# A minibinder for a Hyphomicrobiales phage integrase

Target, a phage integrase from Hyphomicrobiales (possibly just one domain): MPKLTKRIVDQAETGKADYFIWDDDLQGFRLRVFTSGRLSYVVQYRAKGRTRRFTIGPLGVWTPETARKEARVLLGRDDVDAHRWL

Starting binder, 81 residues: QPLFDLAALNVNSPEEAYEKSLDFLDAAEGLPASPAMVAVARRLRDLLRTMPFPPKMQESRRLEIADVDAFLARARREARQ

Backbone model:
Amino acid sequence: MPKLTKRIVDQAETGKADYFIWDDDLQGFRLRVFTSGRLSYVVQYRAKGRTRRFTIGPLGVWTPETARKEARVLLGRDDVDAHRWL
Amino acid sequence: QPLFDLAALNVNSPEEAYEKSLDFLDAAEGLPASPAMVAVARRLRDLLRTMPFPPKMQESRRLEIADVDAFLARARREARQ
């Protein structure tokens, strides 16, 4: 599976419900596609005993590369559990 | 809060069941567990258990079921108080 790139983000299509496109490069890093057509970068991780999501920010403010860097910072925090899956 | 309203819960795919469960547990964090929340949590758990998840999501599904079960256990403890 490919990593999230500008090309993949530009090709994302809306659906009947919100959905996610997963980054193959960084586990937990995802693109959220809203039914409105808005796109946001998200990181999913385990902390404090359950799976959590954090919204990094929208397309236009963030690029795939800057958002992935921010996701790596979050995933490296001491209170985030090591992922065994995604 | 529509996430705590069983009649408003609309799930059409395994991915949606998973994502709404994450949304539910986020919204429920720090709140006393109400009967309405318990009803939604039980429905989400049933969907997570029964819908046809693809192989790549099986571990995520398993962990999320455990997380919803932890909420339901908390709700049972609070109901005894």

The site lies mainly on the target's strands and is rich in arginine. At the start, binder helix 1 and the following loop meet target F20, R30, Q44 and the stretch from R50 to R53, while helix 3 meets target R46, R50 and T51. Every structure and binding effect here is a computed estimate, not a measurement. Each variant makes its swaps in the running best binder and is compared with it.

## Helices 1 and 3 along the arginine-rich strands

Problem: Binder E29, in the loop after helix 1, forms salt bridges with target R50 and R52. Could you tell me whether E29->R tends to improve or spoil predicted binding?

Solution: It is predicted to spoil it badly, and the swap is dropped. No reliable bound structure emerges, probably because a positive charge now faces the arginines that the glutamate attracted.

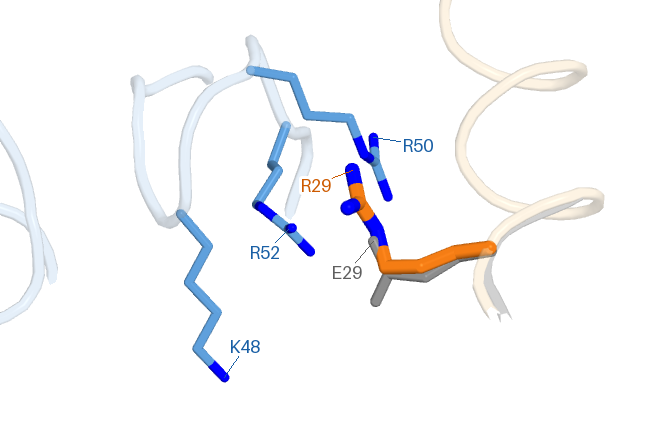
E29->R beside target K48, R50 and R52, with the variant laid onto the earlier pose and the old side chain gray, the new one orange and target residues blue. In every panel, a dashed line is a polar contact in that particular model; a bond that most other predictions lack is treated as absent in the text.

Problem: Binder S60, on helix 3, only grazes target L86. Would S60->D be expected to hurt the binder's grip?

Solution: No, predicted binding holds steady, and serine stays. D60 pairs with target R30 and binder M57 reaches target W22, but binder E19 loses its backbone hydrogen bond to target R53. The gains and the loss may cancel.

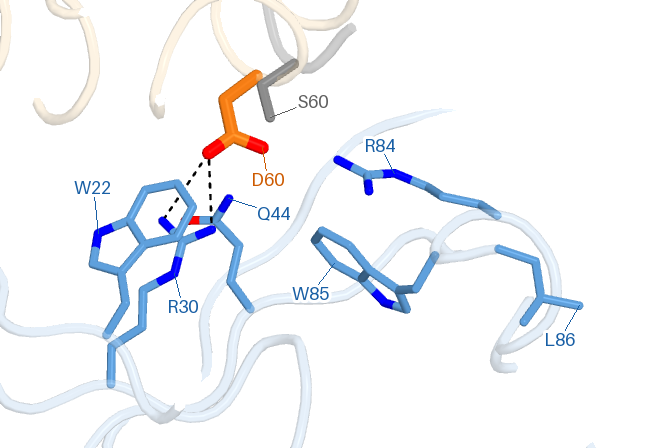
S60->D with target W22, R30, Q44 and L86.

Problem: Binder L63, on helix 3, rests against target R46. Does L63->Y strengthen or weaken the modelled complex?

Solution: Neither, as modelled, so leucine stays. The tyrosine keeps R46 and adds target L86, apparently too little to matter in this design.

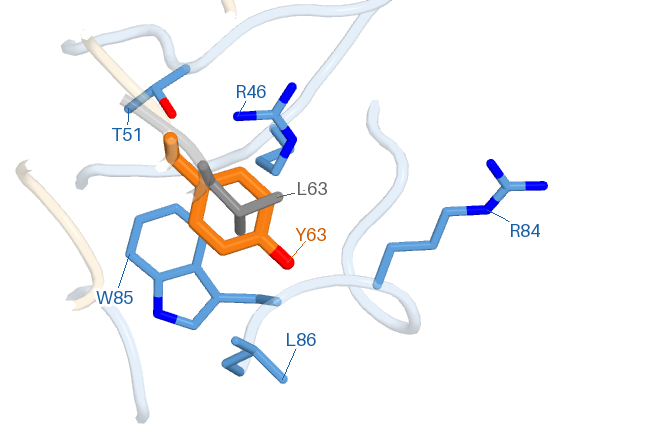
L63->Y with target R46, W85 and L86.

Problem: On binder helix 1, E16 brushes target A17 and D26 pairs with target R50, while binder S60 grazes target L86. What would you expect from E16->T, D26->R and S60->Q together?

Solution: Expect far weaker binding; none of these is kept. The model cannot place the binder with confidence. Repulsion between the new R26 and target R50 is a plausible cause, though no swap is tested alone.

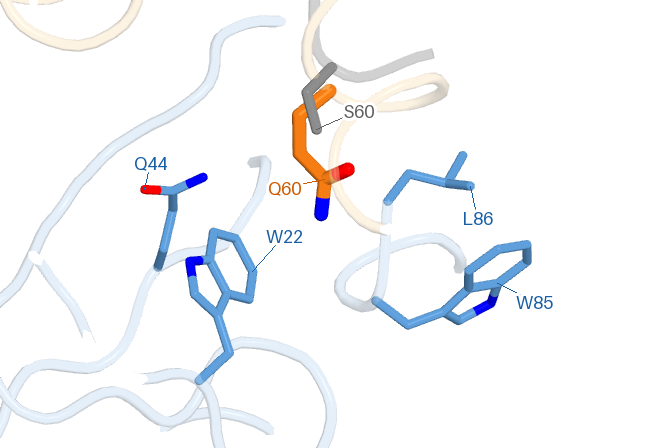
S60->Q, one of this variant's swaps, with target W22, Q44, W85 and L86.

Problem: Binder E19, on helix 1, lies against target F20, forms salt bridges with R30 and R53, and hydrogen-bonds to R53 through the backbone. What consequence does E19->Y have for predicted binding?

Solution: Predicted binding is about unchanged, and glutamate stays. The tyrosine still touches target F20 and reaches R30 with a hydrogen bond. That, with the ring's broad surface, may make up for the lost salt bridges.

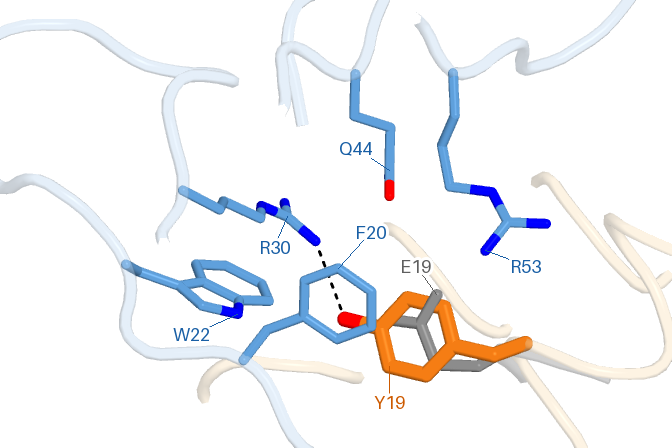
E19->Y with target F20, R30 and R53.

## The target-facing side of helix 3

Problem: Binder S60 still has only its faint contact with target L86. Is the S60->M variant predicted to bind less well than the running best?

Solution: No, better binding is predicted, and this becomes the running best. Methionine settles against target W22 and W85. Its flexible, nonpolar side chain probably covers tryptophan surface that serine leaves open.

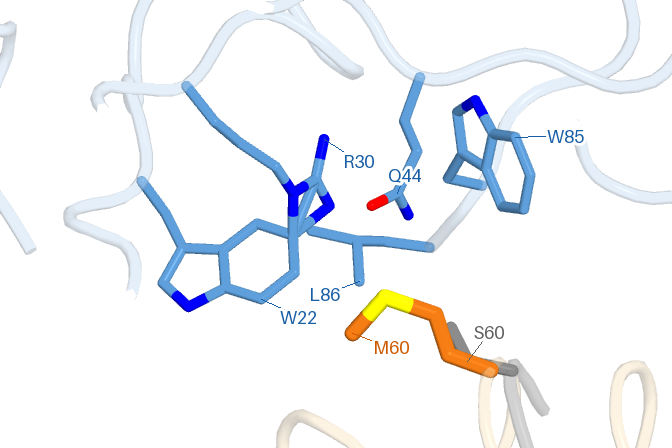
S60->M with target W22, W85 and L86.

Problem: Binder A39, on helix 2, has no lasting target contact, M60 touches target W22 and W85, and L63 touches target R46. Could you tell me whether A39->R, M60->P and L63->F together improve or spoil predicted binding?

Solution: They are predicted to improve it, and all are carried forward. R39 makes no lasting contact, P60 keeps target W22, and F63 keeps target R46. Elsewhere, binder S13 gains a hydrogen bond to the backbone of target D18, and binder E15 meets target Y19 and F20. The binder may sit slightly differently, but this variant cannot show which swap is responsible.

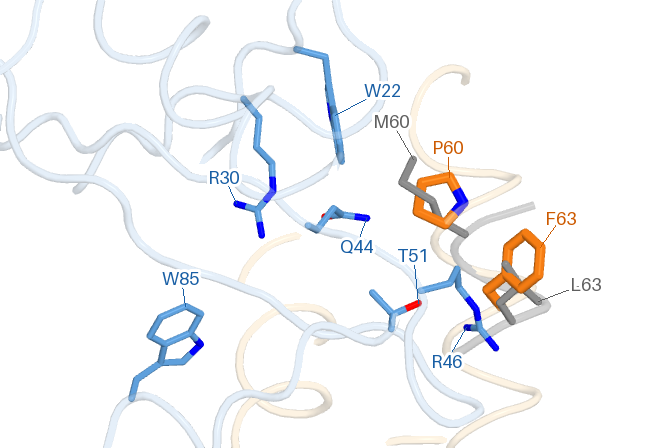
M60->P and L63->F with target W22, R46 and W85.

Problem: Binder F63 now lies against target R46. Would reverting it, F63->L, be expected to hurt the grip?

Solution: Yes, predicted binding weakens, so phenylalanine stays. Leucine touches target R46 and R84, but the new contacts of binder S13 and E15 vanish. The ring thus seems to help in this design, perhaps by setting the binder's angle, although tyrosine brings no gain in the starting design.

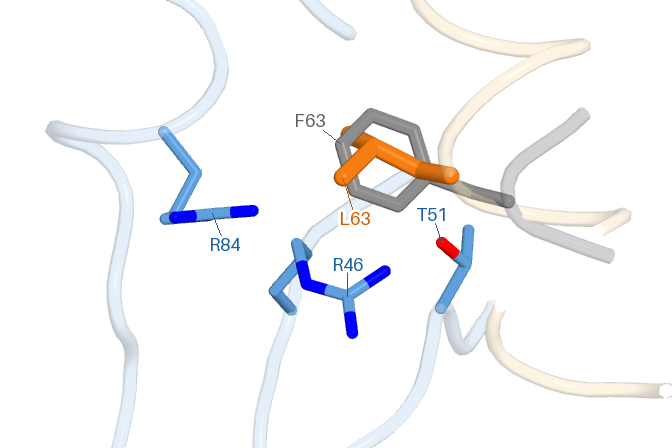
F63->L with target R46, T51 and R84.

Problem: Binder V68, on helix 3, makes no consistent contact with the target. Does V68->I strengthen or weaken the modelled complex?

Solution: It is predicted to weaken it, and valine stays. I68 makes no steady contact either. Binder E64 gains a hydrogen bond to target T51, but binder S13 loses target D18, and binder Y18 stops packing against target F20 and Q44. The extra bulk may shift the helices, though that is only an inference.

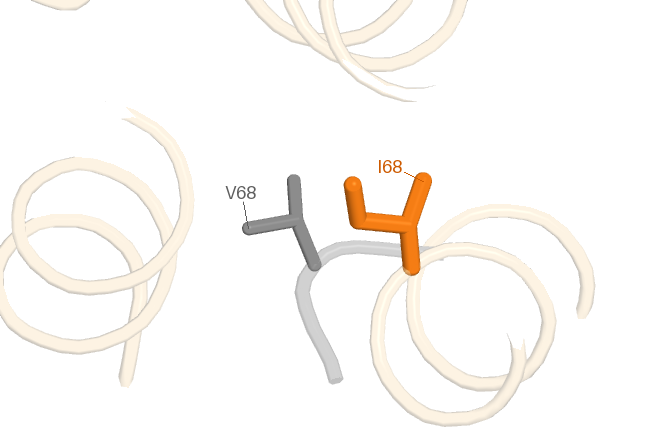
V68->I, with no target residue near enough to draw.

## The N-terminal region and the contacts near R50

Problem: Binder E15, early in helix 1, rests on target Y19 and F20. What would you expect from E15->M?

Solution: Expect weaker binding; glutamate stays. Methionine leaves those rings and only skims target W22. Binder S13 loses its bond to target D18, and binder Y18 its packing on target F20 and Q44. This end of the helix seems to need more than a side chain that is simply nonpolar.

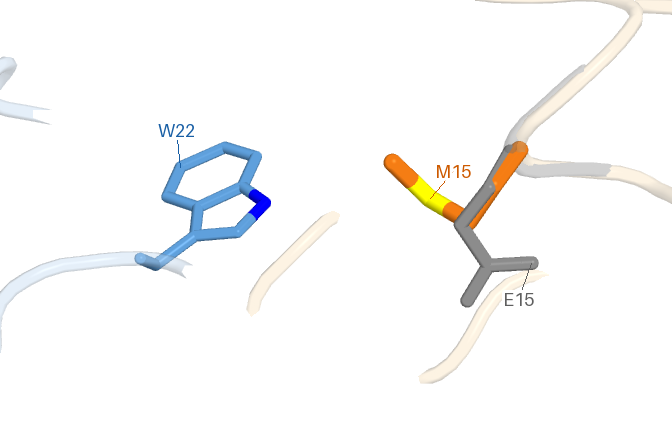
E15->M near target W22, with the old binder laid onto the new pose.

Problem: Binder D26 pairs with target R50 and R53, and F63 touches target R46. Binder D67, on helix 3, pairs with target R46, lies against R50 and hydrogen-bonds to the backbone of T51. What consequence do D26->E, F63->T and D67->H have together?

Solution: Predicted binding becomes far weaker, and the variant is set aside. No dependable docking is found. Losing the ring at 63, losing the charge at 67 and lengthening the acid at 26 could each contribute.

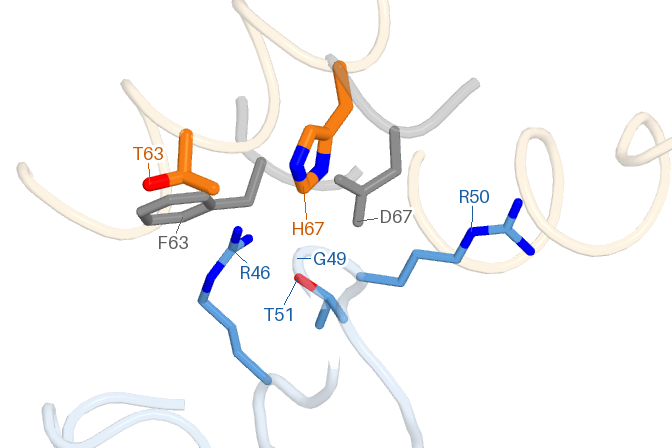
D67->H and F63->T with target R46, G49, R50 and T51.

Problem: Binder V11, in the loop before helix 1, has no stable target contact. Would the V11->A variant be expected to bind less well than the running best?

Solution: No, better binding is expected, and this becomes the running best. Alanine has no stable contact either, so the contacts do not explain the gain.

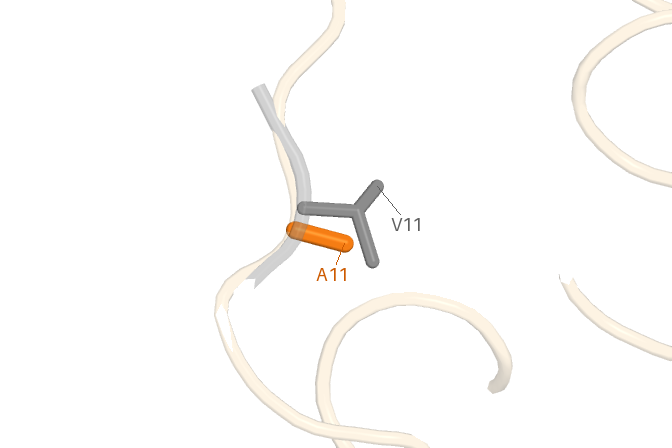
V11->A, with no target residue within drawing range.

## The tryptophans and the arginine cluster

Problem: Binder P60 sits against target W22. Could you tell me whether P60->I tends to improve or spoil predicted binding?

Solution: It is predicted to spoil it, so proline stays. Isoleucine touches both target W22 and W85, but binder S13, E15 and Y18 lose contacts with target D18, Y19 and F20, respectively. Covering the tryptophans seems to help only if helix 1 stays seated.

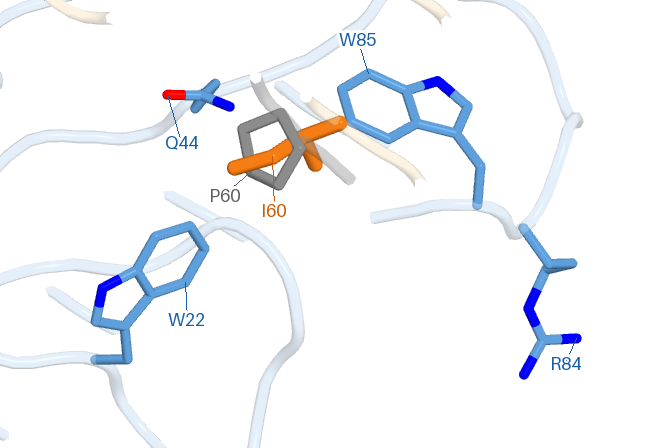
P60->I with target W22, Q44 and W85.

Problem: In the running best, binder F63 touches target R46 and W85. Would F63->Y be expected to hurt the grip?

Solution: No, predicted binding holds about steady, and phenylalanine is retained. Tyrosine keeps both contacts and adds target L86. The ring appears to be what counts, with the hydroxyl merely tolerated.

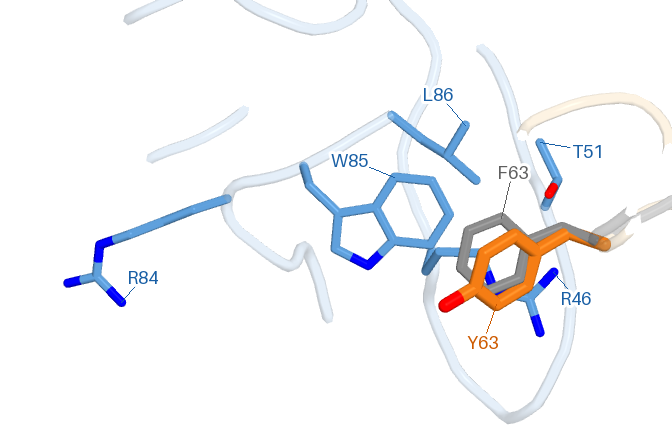
F63->Y with target R46, W85 and L86.

Problem: Binder E19 now lies against target F20 and R32 and forms salt bridges with R30, R32 and R53. Does E19->D strengthen or weaken the modelled complex?

Solution: It weakens the modelled complex greatly and is dropped. Aspartate keeps target F20 and R53 but loses R30 and R32. Binder P60 gains target W85, yet binder D26 loses target R53 and binder K56 loses target M1 and D24. Reach probably matters more than charge alone: the uncharged but longer tyrosine still meets R30 and is tolerated in the starting design.

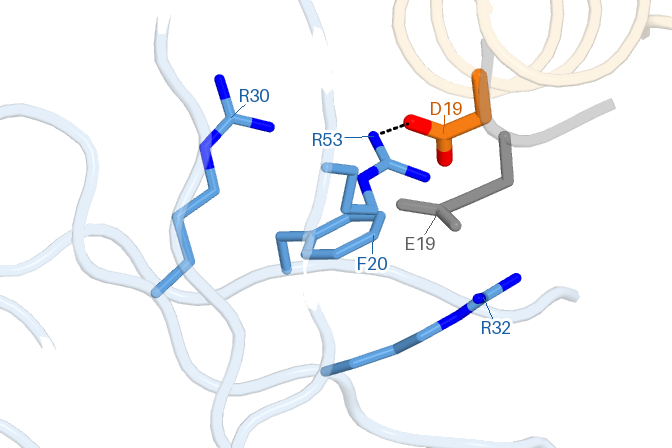
E19->D with target F20, R30, R32 and R53.

Problem: Binder E19 pairs with target R30, R32 and R53, D26 pairs with target R50 and R53, and P60 touches target W22. What would you expect from E19->R, D26->L and P60->Q together?

Solution: Expect much weaker binding; nothing is carried forward. The model settles on no convincing complex. Removing acids and adding an arginine opposite so much positive charge is a likely cause, though the swaps cannot be judged separately.

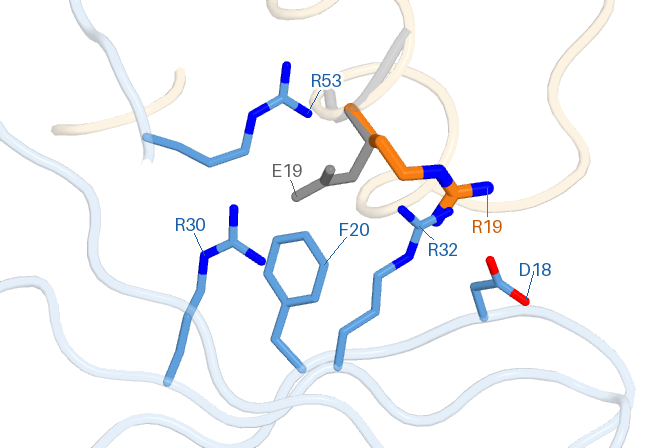
E19->R with target F20, R30, R32 and R53, the variant laid onto the earlier pose.

Problem: Binder D67 pairs with target R46, rests on R50 and bonds to the backbone of T51. What consequence does D67->E have?

Solution: Predicted binding becomes far weaker, so aspartate stays. Glutamate keeps those contacts and adds packing and hydrogen bonding with target T51, while binder L25 loses target R50. The contacts hardly explain so large a drop, but the longer side chain may crowd a tight spot.

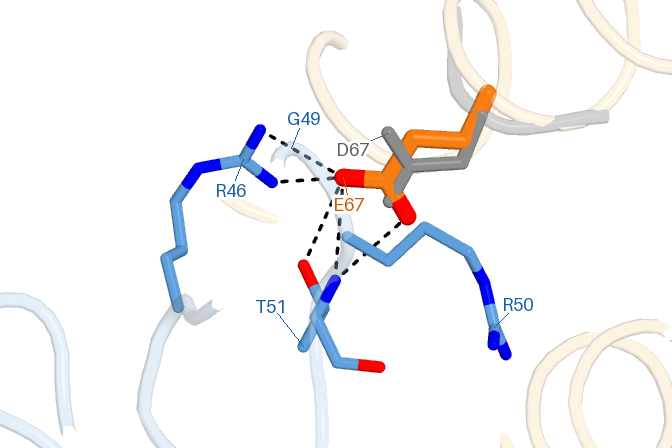
D67->E with target R46, G49, R50 and T51.

## The whole interface

The overall best carries V11->A, A39->R, S60->P and L63->F. It is predicted to bind far better than the starting binder, with a confidently modelled interface.

Its sequence: QPLFDLAALNANSPEEAYEKSLDFLDAAEGLPASPAMVRVARRLRDLLRTMPFPPKMQEPRRFEIADVDAFLARARREARQ

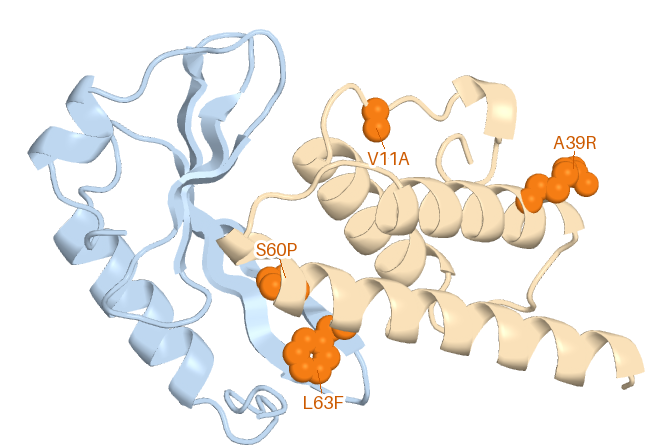
The final complex, with the target pale blue, the binder pale orange and side chains that differ from the start as orange spheres.

The predictions favor an acidic binder face matched to the target's arginines. Binder E19 serves target R30, R32 and R53, D23 serves R53, D26 serves R50 and R53, E29 serves R50 and R52, and D67 serves R46. Length matters too, with glutamate preferred over aspartate at 19 and the reverse at 67.

They also favor close packing around those charges. Binder L22 and L25 lie along target R50, T51 and R53, while binder K56, M57 and P60 cover target W22. Position 60 does better with proline than with isoleucine, and 63 suits phenylalanine or tyrosine against target R46 and W85. Binder S13, E15 and Y18 hold the stretch from target D18 to F20, and several variants predicted to be weaker lose contacts there. Away from the target, the smaller residue is favored at both 11 and 68.

The predictions argue against positive charges facing the arginines, resizing an acid that already fits, and adding a local contact at the cost of unseating helix 1.